The target is a HicB-like antitoxin of toxin-antitoxin system domain-containing protein, possibly a single domain of it: MEKFTLTATIWEEEGVYVSKCPELNVASCGDTPEEALSNLKEAVELYLDNAIALGLIGDVKMALTPTHKFTSMIEVTA

The starting binder is a nanobody, numbered sequentially along its chain: EVQLVESGGGLVRAGGSLRLSCAASLRSYGLVILEMGWFRQDPGKEREFVAAIYNGLGVTSYPDSVKGRFTISKDNARNAVYLQMNNLKPEDTAVYYCAVETINSRTRDKVDYWGQGTQVTVSS

Modelled complex:
């Protein structure tokens, strides 16, 4: 079984926590950050199951090959 | 629920080009977008697959009838897909439908959403 490490971002909208995996353009939500993250994992797994069923496993591996990934916050003025 | 807004159809002479657009409006985070694409249909016939792009991965597919002439692309930020149609032929005349395949992450049911269609007419 091959594991992939993907990015999850979580933020709050109108009393709900939204979660997103930007690499795959998959989103989910939950009543807590932990629930939003868990739901996102399930959504990504369903997405990948469908991709594999369509014979896209090679494209998945190529797109998600581990690379150096960094995230950070920046402060800007406008 | 997904709402689809199509545009860009019209009348064009053979050899010409058109670009179709379809924007998806998503109001629920419980739906996972799997694939977006275009189908076309002449009256009295079954819908014919034209082009598809897999969400995220961006893998495209086309039948031989349009390969090399049509190009599908996606704007992930807008959840919009585009179909560039070049070197149009009279046989490309049809109603073109935008389609989105989703899966409900809670029920695991696949649900397809369809636009209302836009007419493309290619004259000799």
């Amino acid at each position: 079984m091959e594991k992939f490490t993907l990015t999850a971002t979580i933020w709050e909208e109108e009393g709900v926590y939204v979660s997103k995996c930007p690499e795959l353009n998959v989103a989910s939500c939950g009543d807590t950050p932990e629930e939003a993250l868990s739901n996102l994992k399930e959504a990504v797994e369903l997405y990948l199951d469908n991709a594999i069923a369509l014979g896209l496993i090679g494209d998945v591996k190529m797109a998600l090959t581990p690379t150096h990934k960094f995230t950070s916050m920046i402060e800007v003025t406008a | 629920e997904v709402q689809l807004v199509e545009s860009g159809g019209g009348l064009v002479r053979a050899g010409g080009s058109l670009r179709l657009s379809c924007a998806a409006s998503l109001r629920s985070y419980g739906l996972v977008i799997l694939e977006m694409g275009w189908f076309r249909q002449d009256p009295g016939k079954e819908r014919e697959f034209v082009a598809a792009i897999y969400n995220g991965l961006g893998v495209t597919s086309y039948p031989d009838s349009v390969k090399g002439r049509f190009t599908i692309s996606k704007d992930n930020a807008r959840n919009a897909v585009y179909l560039q149609m070049n070197n149009l032929k009279p046989e490309d005349t049809a109603v073109y439908y935008c389609a989105v395949e989703t899966i409900n992450s809670r029920t695991r049911d696949k649900v397809d959403y369809w636009g209302q269609g836009t007419q493309v007419t290619v004259s000799s």

All structures and binding outcomes here are computed predictions, not measurements.

Making Gly30→Phe and Ser105→Thr in the starting binder produces tighter predicted binding. In CDR1, Gly30 has no steady contact, whereas Phe30 rests against target Cys29. In CDR3, Ser105 only grazes target Leu46, while threonine, a methyl group larger, packs against both Ala43 and Leu46 on that helix. Either change could help by burying more surface, and this mutant becomes the current lead.

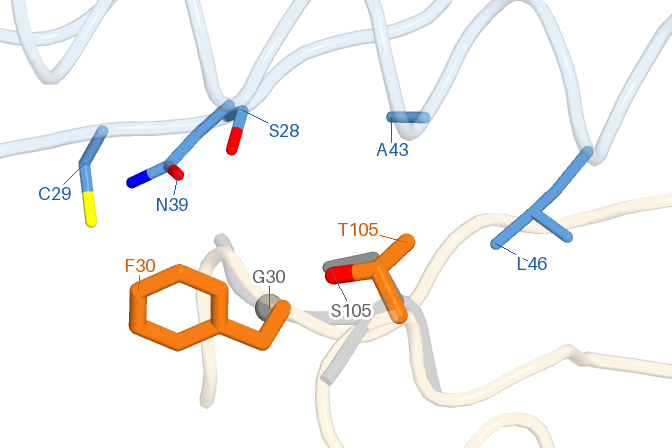
Gly30→Phe and Ser105→Thr, with old side chains in gray, new ones in orange, and target residues including Cys29, Ala43 and Leu46 in blue. The close-ups each come from a single predicted structure, whose polar contacts are dashed; the description keeps to bonds found in a majority of the models.

Given Tyr29→Arg and Gly56→Pro, we would expect greatly diminished binding. In the lead, Tyr29 hydrogen-bonds to target Glu13 and lies across the target's strand residues Val18, Ser28 and Cys29, while the binder's Gly56 skims the target around Asn25. The mutant cannot be placed reliably, perhaps because the ring is gone or because proline strains CDR2.

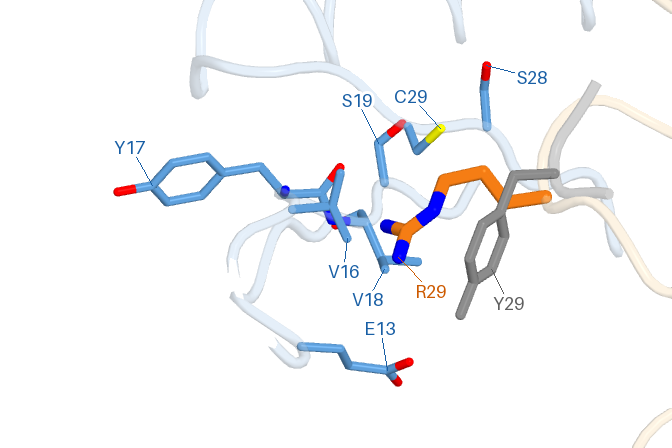
Tyr29→Arg, overlaid on the lead's pose, near target Glu13, Val18 and Cys29.

Built from the current lead, the Val32→Gly, Tyr54→Phe mutant is predicted to be the weaker binder. Glycine gives up valine's packing against target Val26 and Tyr47, and the binder's Leu34 also loses Tyr47. Phe54 keeps the ring contacts but drops the hydrogen bonds to target Asn50 and the backbone of Tyr47 and Ala51. A new contact between binder Phe30 and target Asn39 apparently cannot compensate.

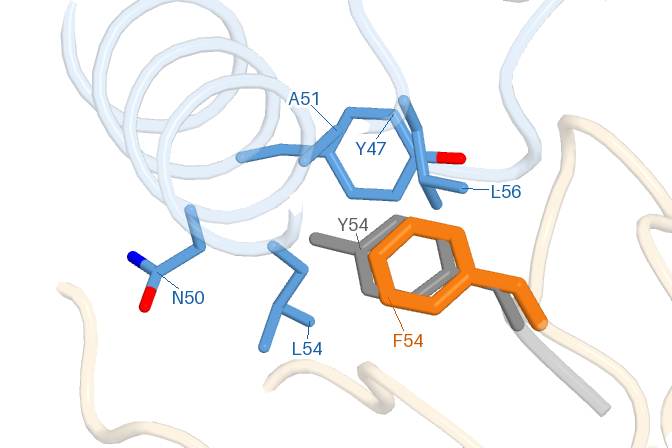
Tyr54→Phe beside target Tyr47, Asn50 and Ala51.

Grafting Tyr29→Arg, Asn55→Asp and Thr105→Leu onto the lead greatly loosens its modelled grip. Arg29 finds a salt bridge with target Asp31 but abandons Glu13, Val18 and Ser28. Asp55 loses asparagine's hydrogen bonds to target Asn25, and Leu105 trades target Leu46 for Asn39 and Glu42. One ion pair seems a poor exchange for so much fitted contact.

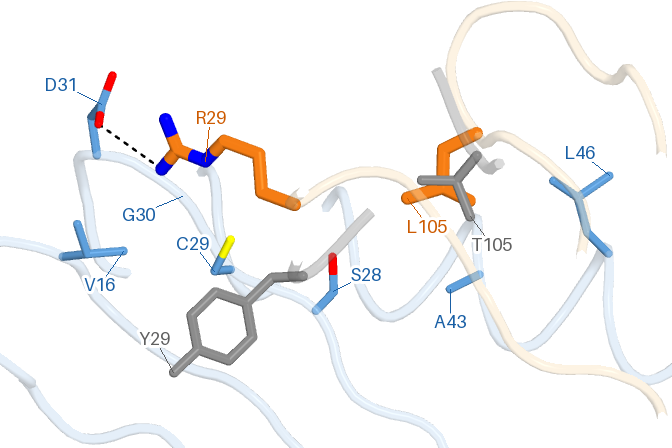
Tyr29→Arg and Thr105→Leu with target Cys29, Asp31, Ala43 and Leu46.

With Tyr29→Ser, Thr105→Arg and Arg108→Leu, the nanobody is predicted to bind far more weakly than the lead. No dependable pose emerges, so we can only reason from what is removed. Serine is probably too short to cover the target's strands, Thr105's compact fit is gone, and leucine cannot reproduce Arg108's salt bridge to target Glu42.

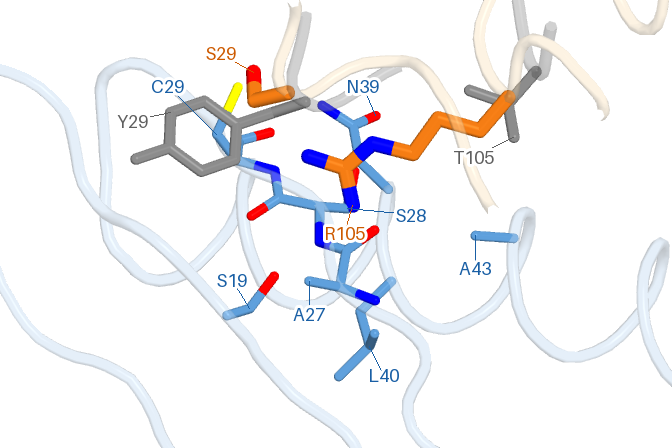
Tyr29→Ser and Thr105→Arg, overlaid on the lead's pose, near target Ser28, Cys29, Asn39 and Ala43.

Compared with the lead, Phe30→Met, Leu34→Met and Leu57→Ile produce roughly equivalent computed binding. Met30 lets go of target Cys29, but Met34 keeps target Tyr47 and Asn50 and adds Leu46. Ile57 leaves target Tyr47, stays on Val60 and picks up Asp59 and Ala63, while binder Lys110 loses its hydrogen bond to target Asn50. Gains and losses appear to cancel, and the lead stands.

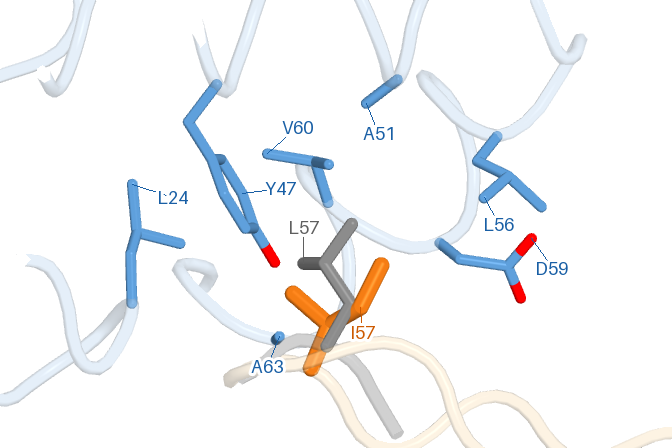
Leu57→Ile among target Tyr47, Asp59, Val60 and Ala63.

Given Tyr54→Phe and Val111→Thr, expected binding is essentially unaltered, and neither change is kept. Binder position 111 makes no steady contact either way. Phe54 again loses the hydrogen bonds but still nestles among target Tyr47, Ala51, Leu54 and Leu56. The ring therefore seems to matter more than its hydroxyl, which points to Val32→Gly as the likelier cause of the earlier decline.

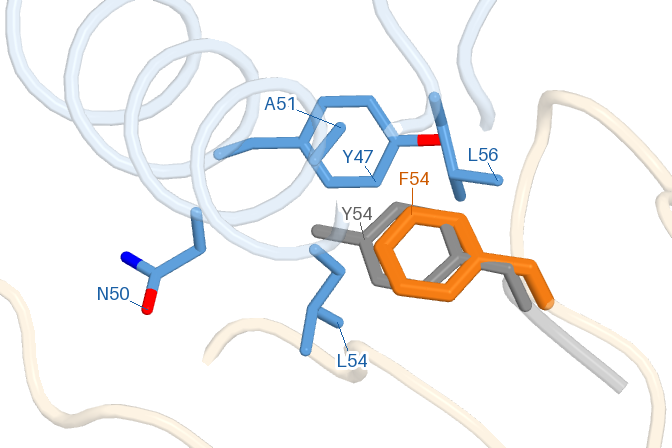
Tyr54→Phe against target Tyr47, Ala51, Leu54 and Leu56.

The Leu34→Ser, Tyr54→Asp mutant of the lead is much the weaker binder in prediction, with no trustworthy pose. The lead's Leu34 and Tyr54 both cover the target helix around Tyr47. Small polar replacements would strip that cover, and aspartate would bring a charge into a largely hydrophobic patch.

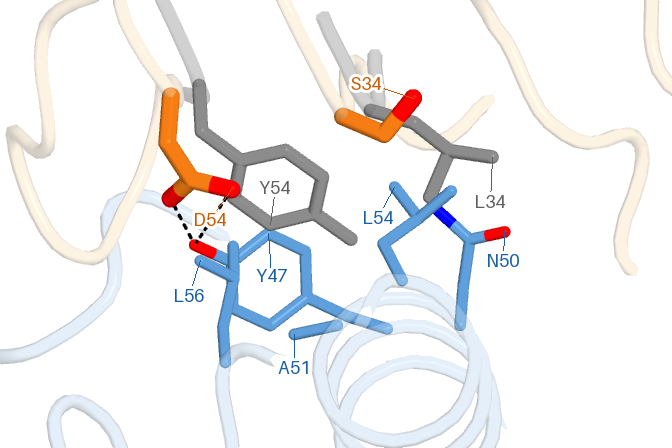
Leu34→Ser and Tyr54→Asp with target Tyr47, Asn50 and Leu54.

Introducing Phe30→Tyr, Leu34→Pro and Arg108→Gln sharply loosens the lead's predicted hold, leaving the binding mode unresolved. Proline could distort the backbone where leucine meets target Tyr47 and Asn50, and glutamine lacks the charge to pair with target Glu42. Any effect of the added hydroxyl at binder position 30 cannot be separated from these.

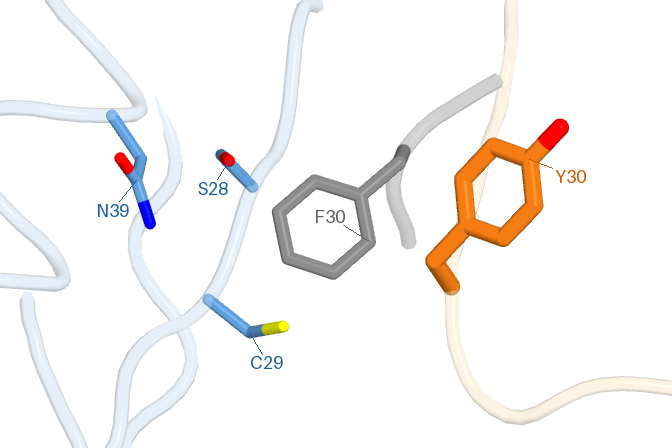
Phe30→Tyr, overlaid on the lead's pose, near target Ser28, Cys29 and Asn39.

Carrying Tyr29→His and Tyr54→Gln, the binder is computed to bind more weakly than the lead. His29 still touches target Ser28 and Cys29 but reaches neither Glu13 nor Val18. Gln54 retains only target Leu56, a contact that binder Val59 now loses. Both sites plausibly miss the broad face of a six-membered ring.

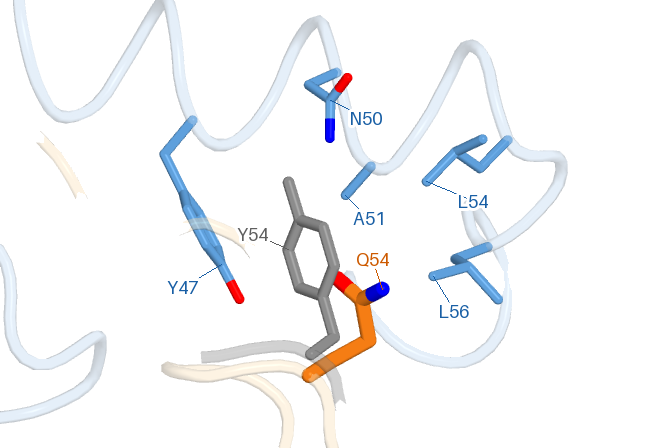
Tyr54→Gln beside target Tyr47, Ala51 and Leu56.

Gly56→Thr and Arg108→Ala produce far looser predicted binding than the lead shows, and no convincing complex forms. Gly56 lies close to target Glu23, Leu24, Asn25 and Tyr47, where a branched side chain may not fit. Alanine, meanwhile, cannot supply arginine's salt bridge to target Glu42 and is probably too short to reach Leu46.

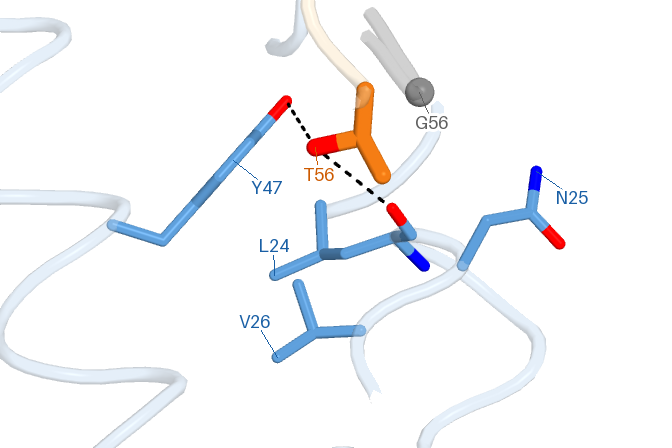
Gly56→Thr near target Leu24, Asn25 and Tyr47.

With Leu34→Ala and Leu57→Met, we would expect severely diminished binding. Ala34 only brushes target Tyr47 and Asn50. Met57 contacts target Val60 and Ala63 but loses both the packing and the backbone hydrogen bond to Tyr47. Retreating from that tyrosine at two positions probably outweighs a new hydrogen bond from binder Glu101 to target Asn50.

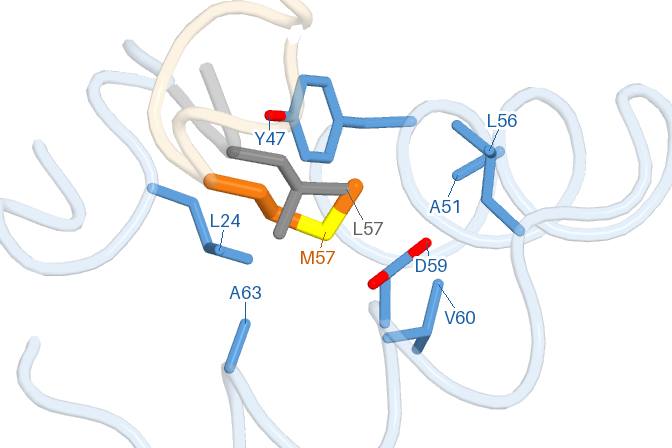
Leu57→Met among target Tyr47, Val60 and Ala63.

The Ile33→Ala, Gly56→Val, Arg108→Gly mutant is modelled as a far weaker binder than the lead and has no reliable placement. Ile33 only just reaches target Tyr47, though it may support CDR1. Crowding at binder position 56 and loss of the Arg108 salt bridge are again plausible causes, and again inseparable.

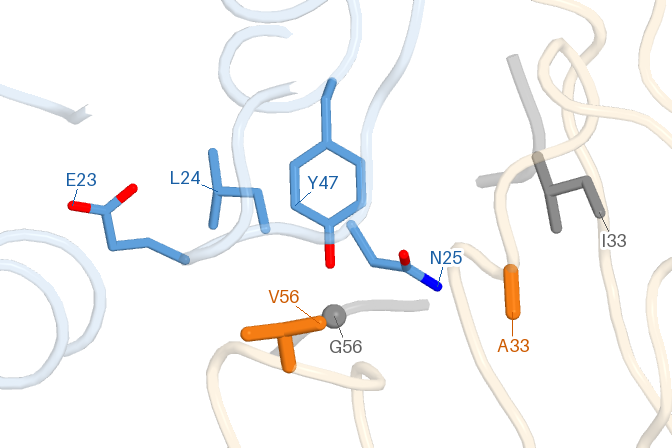
Gly56→Val and Ile33→Ala with target Glu23, Asn25 and Tyr47.

Grafting Gly56→Met, Leu57→Glu and Thr105→Arg onto the lead drastically weakens its predicted grip, and the pose is left uncertain. Glutamate would put a charge where leucine meets target Tyr47 and Val60, arginine would do likewise at Ala43 and Leu46, and methionine would need room that glycine does not.

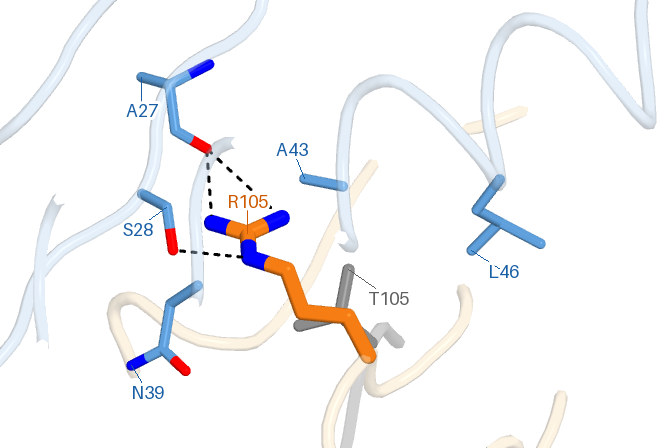
Thr105→Arg near target Asn39, Ala43 and Leu46.

With Tyr54→Trp and Thr105→Trp, the nanobody is expected to bind more weakly than the lead. Trp54 keeps tyrosine's packing partners and hydrogen-bonds to target Tyr47, but no longer to Asn50 or Ala51. Trp105, like leucine before it, leaves target Leu46 for Asn39 and Glu42. Since phenylalanine manages without those hydrogen bonds, excess bulk at one or both positions is the likelier problem.

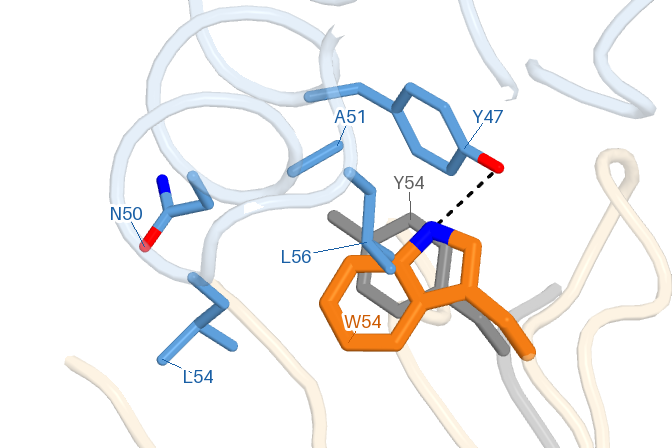
Tyr54→Trp against target Tyr47, Asn50, Ala51 and Leu54.

Leu57→Ile, Asp109→Glu and Asp112→Val produce tighter predicted binding than the current lead, and all three are kept. Ile57 stays on target Val60 and exchanges packing against Tyr47 for Ala63, this time preserving the backbone hydrogen bond to Tyr47. Binder positions 109 and 112 have no steady target contact before or after. Isoleucine also appeared in a neutral mutant, so the contacts do not fully explain the gain.

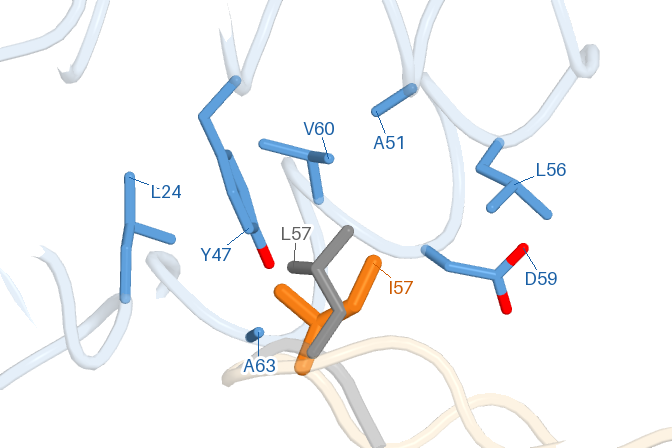
Leu57→Ile with target Tyr47, Val60 and Ala63.

This mutant is the best design overall, carrying Gly30→Phe, Leu57→Ile, Ser105→Thr, Asp109→Glu and Asp112→Val. It is predicted to bind better than the starting nanobody, with moderate confidence in its interface: EVQLVESGGGLVRAGGSLRLSCAASLRSYFLVILEMGWFRQDPGKEREFVAAIYNGIGVTSYPDSVKGRFTISKDNARNAVYLQMNNLKPEDTAVYYCAVETINTRTREKVVYWGQGTQVTVSS

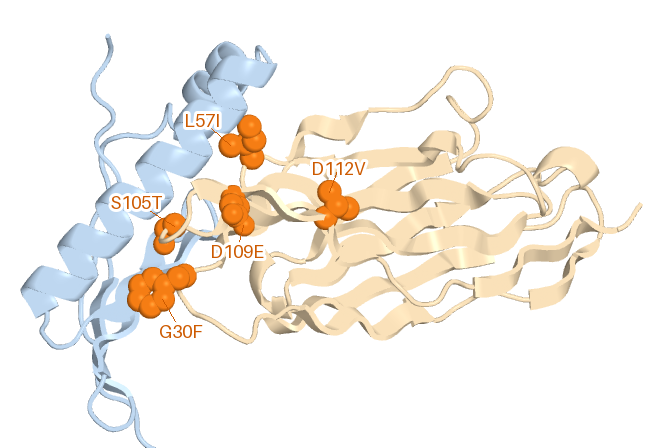
The final complex, with the target pale blue, the binder pale orange and the side chains that differ from the start as orange spheres.

Against this target, the predictions favor a binder that covers both the strands around Ser28 and the helical face around Tyr47. On the binder, that means tyrosine at 29, tyrosine or phenylalanine at 54, and hydrophobic side chains with enough reach at 32, 34 and 57: valine, leucine or perhaps methionine, and isoleucine or leucine, respectively. Phe30 and a compact Thr105 are favored as a pair. The best designs also keep Asn55 for hydrogen bonds to target Asn25, Gly56 beside it, and Arg108 opposite target Glu42.

The predictions disfavor trimming the binder's hydrophobic contacts, placing charges at 29, 54, 55, 57 or 105, adding any of the tested side chains at 56, enlarging 105 beyond threonine, and replacing Arg108. Because every mutant combines changes, each of these preferences remains an inference.